A phenylalanine on one helix of the target, a riboflavin biosynthesis protein from a Poribacteria bacterium, stood out at the binding site: two helices of a 72-residue minibinder met around its ring. All structures and changes in binding described here were computed, and none was measured.

Target sequence, possibly one domain of the protein: MKIFVDFRSIALTKANVAVTVGVFDGVHIGHQTVIQRLISKAKNRDLLAAVLIFDPSPVEYFQSNQHKSSLTDRNQKITIFERLGLDLMVMVPFSSSIVRQSADEFLQEVLIRQLRAKAVVSGYDWQFGKGRAGNPRFLKSVGERHGVDIEIVAPRYIDGKPVHSTWIRKEVERGNLNLVANLLGRKYAIAGTVIKGDQRGRKIGFPTVNINTGELVLPPSGVYAIRANFGDRSFEGVLNMGTRPSFDDQKFQVEAHLFDFNQIVYGQQVEMTLVDKIREERKFSDLDGLTNQIRADIDSARSALLRTKF

Starting binder: SFEELEEVLEERARSNPKAREFLEALQRLKERYTARLRREGFSEEEIAAALDGSDEFFFGAGTMRDLIEALR

Predicted starting complex, target first:
Amino acid sequence: MKIFVDFRSIALTKANVAVTVGVFDGVHIGHQTVIQRLISKAKNRDLLAAVLIFDPSPVEYFQSNQHKSSLTDRNQKITIFERLGLDLMVMVPFSSSIVRQSADEFLQEVLIRQLRAKAVVSGYDWQFGKGRAGNPRFLKSVGERHGVDIEIVAPRYIDGKPVHSTWIRKEVERGNLNLVANLLGRKYAIAGTVIKGDQRGRKIGFPTVNINTGELVLPPSGVYAIRANFGDRSFEGVLNMGTRPSFDDQKFQVEAHLFDFNQIVYGQQVEMTLVDKIREERKFSDLDGLTNQIRADIDSARSALLRTKF
Amino acid sequence: SFEELEEVLEERARSNPKAREFLEALQRLKERYTARLRREGFSEEEIAAALDGSDEFFFGAGTMRDLIEALR
Repeated sequence: MKIFVDFRSIALTKANVAVTVGVFDGVHIGHQTVIQRLISKAKNRDLLAAVLIFDPSPVEYFQSNQHKSSLTDRNQKITIFERLGLDLMVMVPFSSSIVRQSADEFLQEVLIRQLRAKAVVSGYDWQFGKGRAGNPRFLKSVGERHGVDIEIVAPRYIDGKPVHSTWIRKEVERGNLNLVANLLGRKYAIAGTVIKGDQRGRKIGFPTVNINTGELVLPPSGVYAIRANFGDRSFEGVLNMGTRPSFDDQKFQVEAHLFDFNQIVYGQQVEMTLVDKIREERKFSDLDGLTNQIRADIDSARSALLRTKF
Repeated sequence: SFEELEEVLEERARSNPKAREFLEALQRLKERYTARLRREGFSEEEIAAALDGSDEFFFGAGTMRDLIEALR
């Protein structure tokens, strides 16, 4: 997949495209249906399949950093889009500049003229009006005048509800990870950068890595069985998420103990797939209680990981 | 909805300069788009229906919700 990081680089391509536009947070089954229709239409018309995404996102633009709200980071999206078979990804910064143009002006100037779009495929949230009581053929007629096919893809439904990112974020926060996996078409994974911790786990025989998960939505605090990926390298482990009391403050921490792991990975990217929740957080009155519980957690995680196929 | 987006933008515009800039740009686009549709002979009912949609932004699935959540 070829990636473009600004609007001006779009004009350098000479290929005709089928394009879809959006944020695609989580790349859930509704998004995947849109992308699969896009790829199918691109193949049938001898076009490249392109996604145009807003990155930085609306959250980053408005600086609404009071709670975690992202289901996927940039690298997770790139990996999923490559696996789906997209040819092109265009990253456009979110700003007030995107509302300088009407939808048909954006279609004409950006998609047709700059991207050389011959087809546009969009999700159902791109609607022509409330209840479609107006002129529902307006944007399709604009596309016909420019020789561009416009397709609107119906939403995907689970439990009688349309699948969308807001619902999935709430279900992650609730710990309903089996439902989340159905909505995403995959197990939930948290990505981040390995950071230096206090190394307390090393002193008790269970070395840990600390992870900065950025803006990713986290499930409830507790202990989880995980698979951790550092590029092509895969390790099984136990993830602890929670607050630890300290003299100065309580810090929320994401810490993993990886099995058969003896590497320096500070500054590296990791993706941690959540396989199962093992237990809630517990307080321990002594070191022996803590150590025995960690051994039990490792045994439980090994069992959960043996039962799970990826 | 488009109406819900305008409501959260109006509230945030009191304290967030980027939200104010976005709201002003959105209102200018609405006025220009409305004027164009009238020149093209669309009825006020057809114009109101067009403005209720998310067509102005060409956003994919969930983008309107993501905007609203980013502003809250």

That ring, target Phe62, touched binder Ala19, Phe22, Leu67 and Leu71.

## Candidate 1: position 50

Methionine in place of Ala50 left predicted binding about the same. The longer side chain reached from binder helix 3 to target Phe138, where alanine had made no lasting contact, but contacts with target Val23 and Arg169 disappeared. The starting design was kept.

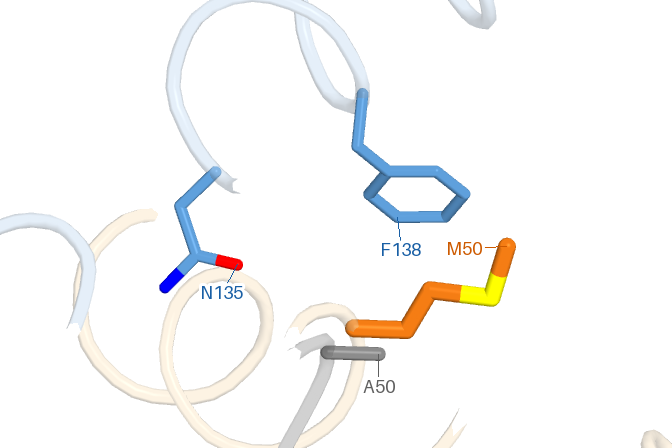
Methionine (orange) in place of Ala50 (gray, overlaid on the new pose), with target Asn135 and Phe138 (blue). Only one of the repeated predictions is pictured each time, with dashes for its possible hydrogen bonds; a bond that most other predictions lack is treated as absent in the text.

## Candidate 2: positions 22 and 53

With histidine in place of Phe22 and glutamate in place of Gly53, predicted binding was far weaker, and both were dropped. No reliable complex emerged. Phe22, on helix 2, had rested against target Phe62, Phe94 and Val99, a greasy patch that may suit polar histidine poorly, although the glutamate could also have been responsible.

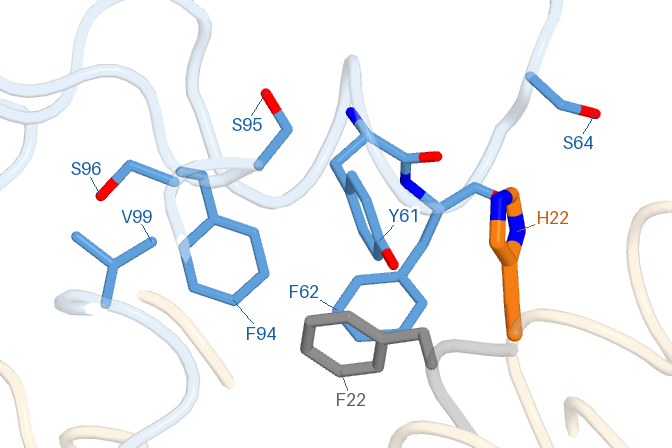
Histidine in place of Phe22, near target Phe62, Phe94 and Val99.

## Candidate 3: positions 22 and 56

Isoleucine in place of Phe22, with leucine in place of Glu56, made little difference to predicted affinity, and neither was kept. Isoleucine covered much the same hydrophobic patch and added target Tyr61, suggesting that an aromatic ring was dispensable here. The leucine only grazed the target.

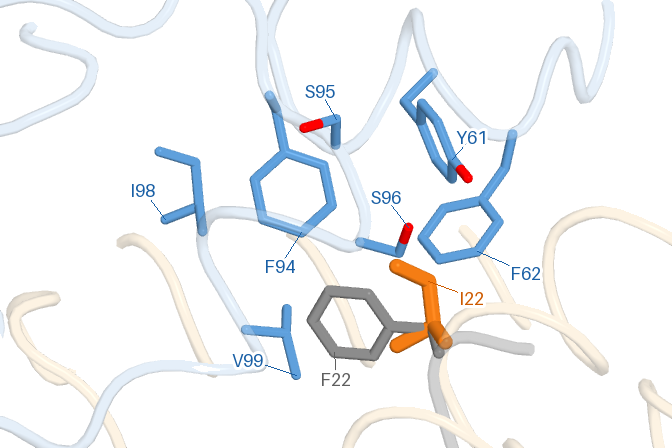
Isoleucine in place of Phe22, among target Tyr61, Phe62, Phe94 and Val99.

## Candidate 4: position 71

Tryptophan in place of Leu71 lowered predicted affinity sharply and was discarded. Leucine, on helix 4, had lain against target Phe62, whereas the variant could not be placed with confidence. The bulky indole probably did not fit beside that ring.

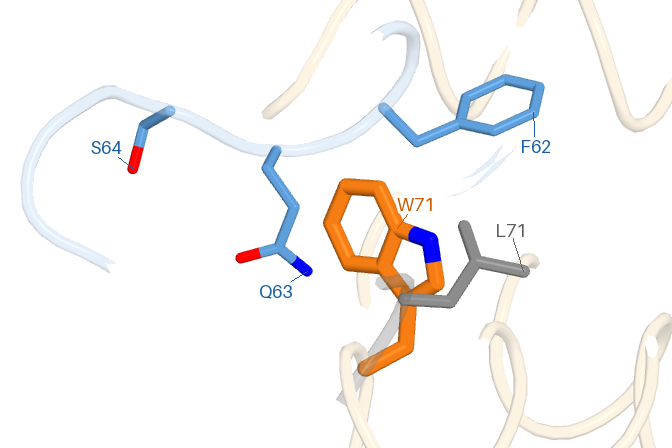
Tryptophan in place of Leu71, beside target Phe62, Gln63 and Ser64.

## Candidate 5: positions 25 and 71

A binder with leucine in place of Ala25 and tyrosine in place of Leu71 was predicted to bind far more weakly and was set aside. Its position on the target was uncertain. Crowding at target Phe62 was again plausible, but so was crowding near target Ser96 and Val99, which Ala25 had just brushed.

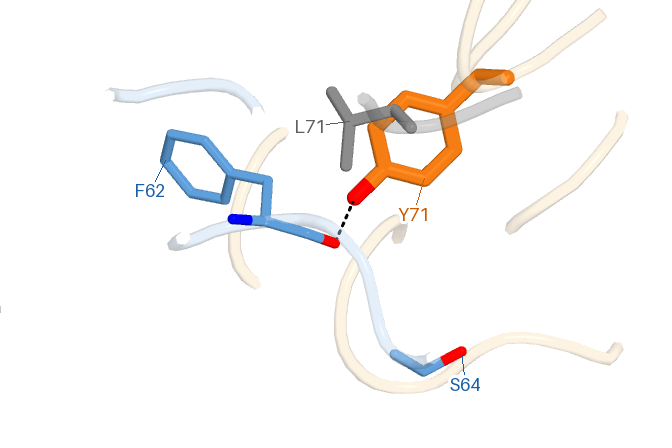
Tyrosine in place of Leu71, beside target Phe62 and Ser64.

## Candidate 6: position 58

Lysine in place of Phe58 made predicted binding stronger, giving the best design so far. The phenylalanine, on helix 3, had leaned on target Ala103 and Phe106. Lysine retained the Phe106 contact and hydrogen-bonded to the backbone of target Ile98 and Gln101. It likely suited the site because its hydrocarbon stem could pack while its amino group reached carbonyl oxygens. Elsewhere, binder Tyr33 gained a hydrogen bond to target Asp104.

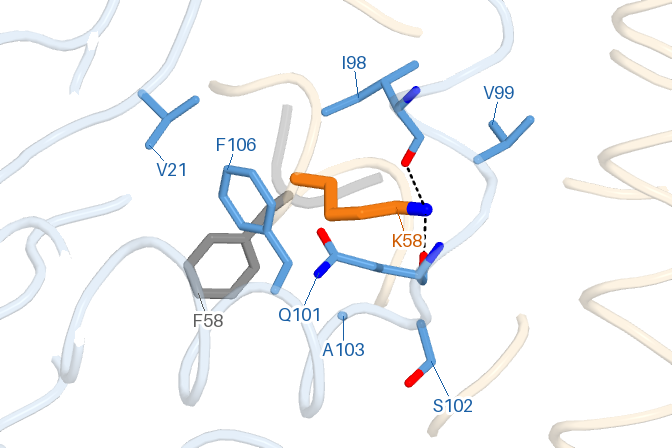
Lysine in place of Phe58, with target Ile98, Gln101, Ala103 and Phe106.

## Candidate 7: positions 18 and 62

Predicted affinity was much lower with phenylalanine in place of binder Lys18 and asparagine in place of binder Gly62, so neither advanced. The lysine had lain along target Tyr61, and the loop glycine had skimmed target Asp125. Added bulk or reduced loop flexibility might have mattered, but there was no trustworthy complex to inspect.

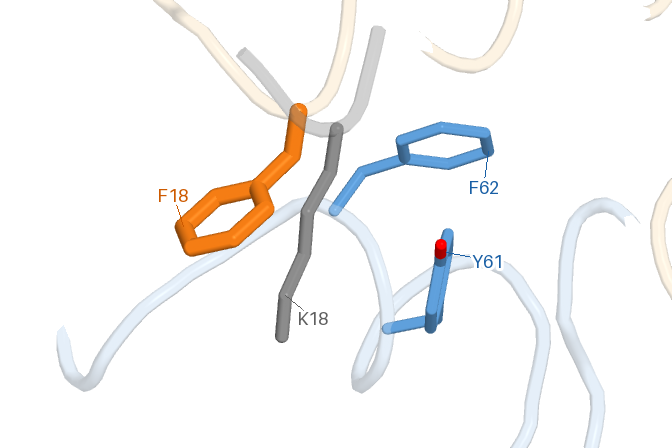
Phenylalanine in place of Lys18, overlaid on the earlier pose beside target Tyr61 and Phe62.

## Candidate 8: positions 66 and 67

Valine in place of Asp66 and methionine in place of Leu67 greatly weakened predicted binding and were rejected. No convincing binding mode remained. On helix 4, the aspartate had hydrogen-bonded to target Thr166 and paired with target Arg169, roles valine cannot fill. Methionine may also have disturbed the leucine's fit against target Pro58 and Phe62.

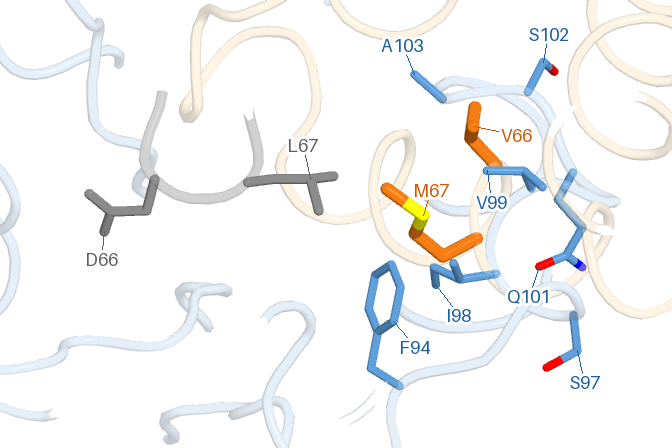
Valine in place of Asp66 and methionine in place of Leu67, overlaid on the earlier pose, with target Phe94, Ile98 and Val99.

## Candidate 9: positions 33 and 36

With arginine in place of Tyr33 and serine in place of Arg36, the binder was predicted to bind much more weakly, and the pair was dropped. Its placement was unreliable. Both original helix 2 residues had engaged target Asp104, and Arg36 had also paired with target Glu105. Serine could not supply those salt bridges, a possible cause.

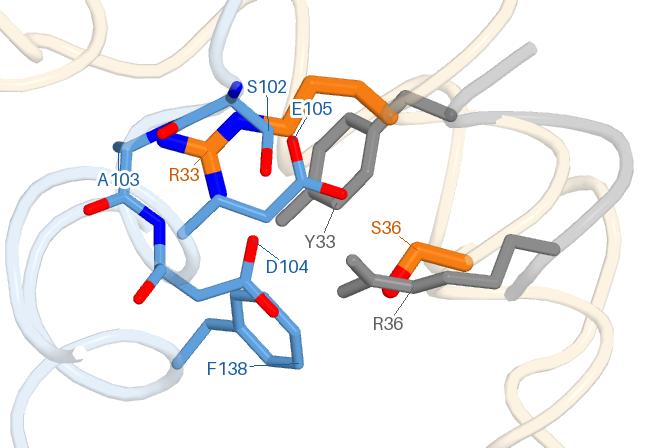
Arginine in place of Tyr33 and serine in place of Arg36, overlaid on the earlier pose near target Asp104 and Glu105.

## Candidate 10: positions 33 and 58

Phenylalanine in place of Tyr33, with arginine in place of Lys58, gave far lower predicted affinity and no dependable complex. Neither was retained. Phenylalanine lacks a hydroxyl to offer target Asp104, and arginine's broad tip may not have fitted where lysine met the target backbone.

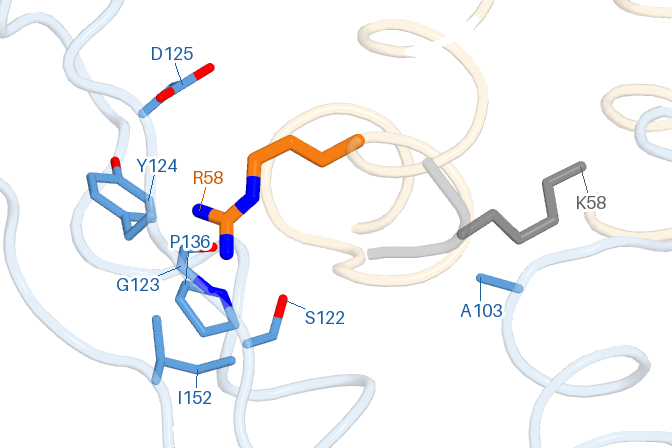
Arginine in place of Lys58, overlaid on the earlier pose, with target Ala103, Tyr124 and Asp125.

## Candidate 11: positions 54 and 66

Predicted binding was essentially unchanged by aspartate in place of Ser54 and glutamate in place of Asp66, so neither was adopted. Aspartate added a hydrogen bond to the backbone of target Ala103. Glutamate preserved the salt bridge to target Arg169 while trading target Thr166 for Ser165, and a contact with target Val23 was lost.

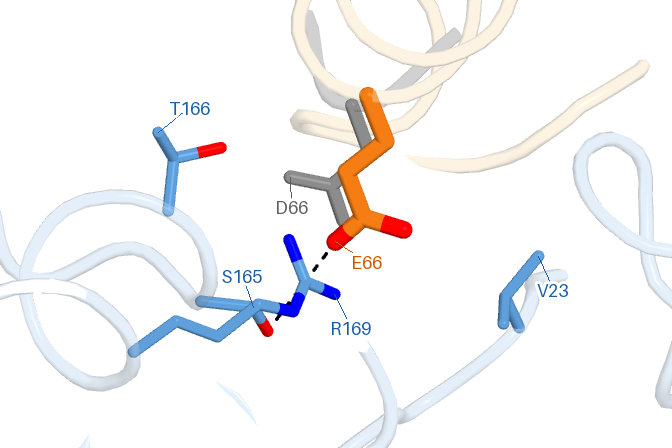
Glutamate in place of Asp66, near target Ser165, Thr166 and Arg169.

## Candidate 12: positions 33 and 54

Glutamate in place of both Tyr33 and Ser54 made predicted binding far stronger, and this became the best design so far. Binder Glu54 kept serine's contact with target Ala103 and extended to Ser102 and Phe138. Binder Glu33 still touched target Ser102 but lost the bond to Asp104. Farther away, binder Ser1 and Glu3 engaged target Phe128 and Arg132, respectively. The wider interface may explain the gain, but neither substitution was tested alone.

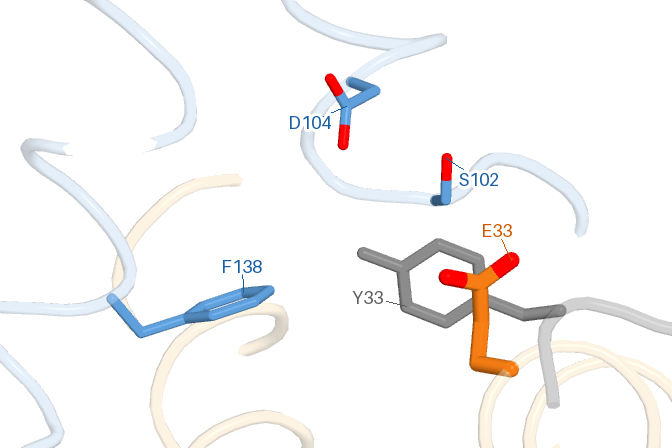
Glutamate in place of Tyr33, with target Ser102, Asp104 and Phe138.

## Candidate 13: positions 28 and 53

With glutamate in place of Arg28 and glutamine in place of Gly53, the binder was predicted to bind more tightly, and both were carried forward. On helix 2, a positive charge close to target Arg100 gave way to a salt bridge. On helix 3, glycine's backbone had bonded to target Asn135; glutamine bonded to that residue's backbone and also lay against target Phe138 and Leu139. Either charge pairing or fuller packing could have helped.

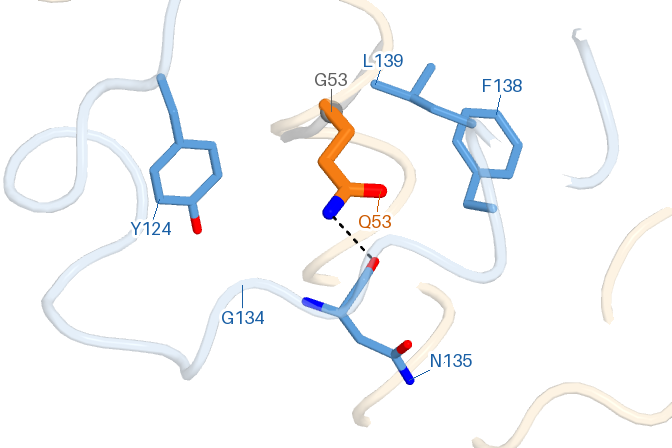
Glutamine in place of Gly53, with target Asn135, Phe138 and Leu139.

## Candidate 14: positions 28 and 65

Tyrosine in place of Glu28 and asparagine in place of Arg65 left predicted affinity about level, and the best design so far stood. Tyrosine replaced the salt bridge to target Arg100 with packing. Asparagine, on helix 4, gave up arginine's polar bonds to target Asp125, Gln127 and His164. The contacts did not explain why this cost so little.

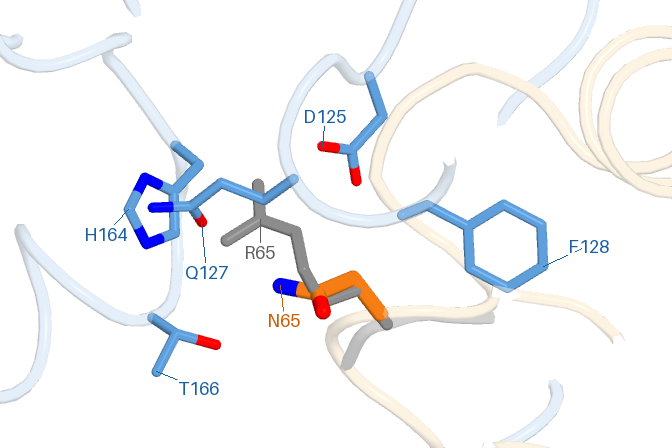
Asparagine in place of Arg65, near target Asp125, Gln127, Phe128 and His164.

## Candidate 15: positions 18 and 25

Valine in place of Lys18, with glutamate in place of Ala25, made predicted binding much weaker, and both were discarded. The model settled on no credible arrangement. Valine could not reproduce lysine's hydrogen bond to the backbone of target Tyr61, and glutamate may have been too large or polar for alanine's spot against target Val99 and Arg100.

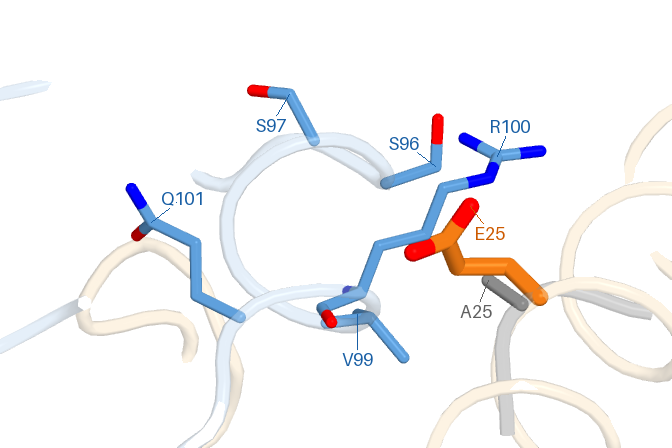
Glutamate in place of Ala25, overlaid on the earlier pose near target Val99 and Arg100.

## What the predictions favored

Candidate 13 was best overall, with far higher predicted affinity than the start. It carried Glu28, Glu33, Gln53, Glu54 and Lys58.

Final binder: SFEELEEVLEERARSNPKAREFLEALQELKERETARLRREGFSEEEIAAALDQEDEFKFGAGTMRDLIEALR

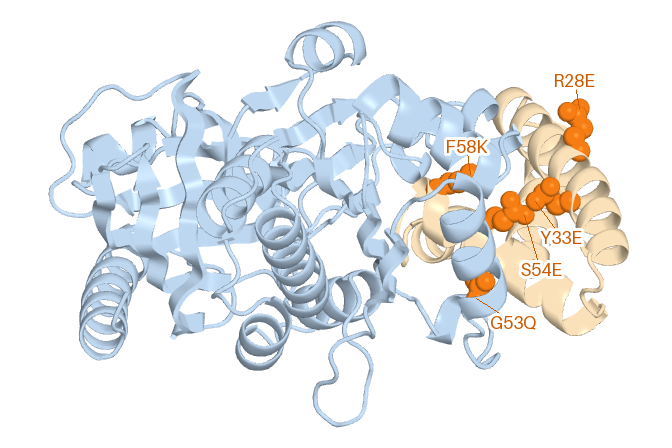
The final complex, with the target pale blue, the binder pale orange and side chains that differ from the start as orange spheres.

The predictions favored hydrophobic side chains around target Phe62: phenylalanine or isoleucine at binder position 22, and leucines at 67 and 71. Lysine at binder position 58, bonding to the target backbone, was the only improvement isolated to one substitution. Paired substitutions supported glutamates at 28 and 33, the former facing target Arg100, and long polar side chains at 53 and 54 reaching target Phe138. Well-ranked designs also kept an acid at 66 for target Arg169 and arginine at 36 for target Asp104.

The clearest thing to avoid was a large aromatic residue at binder position 71. With less certainty, since each came with a second substitution, the predictions also disfavored histidine at 22, enlarging Ala25, replacing Lys18, and arginine at 58.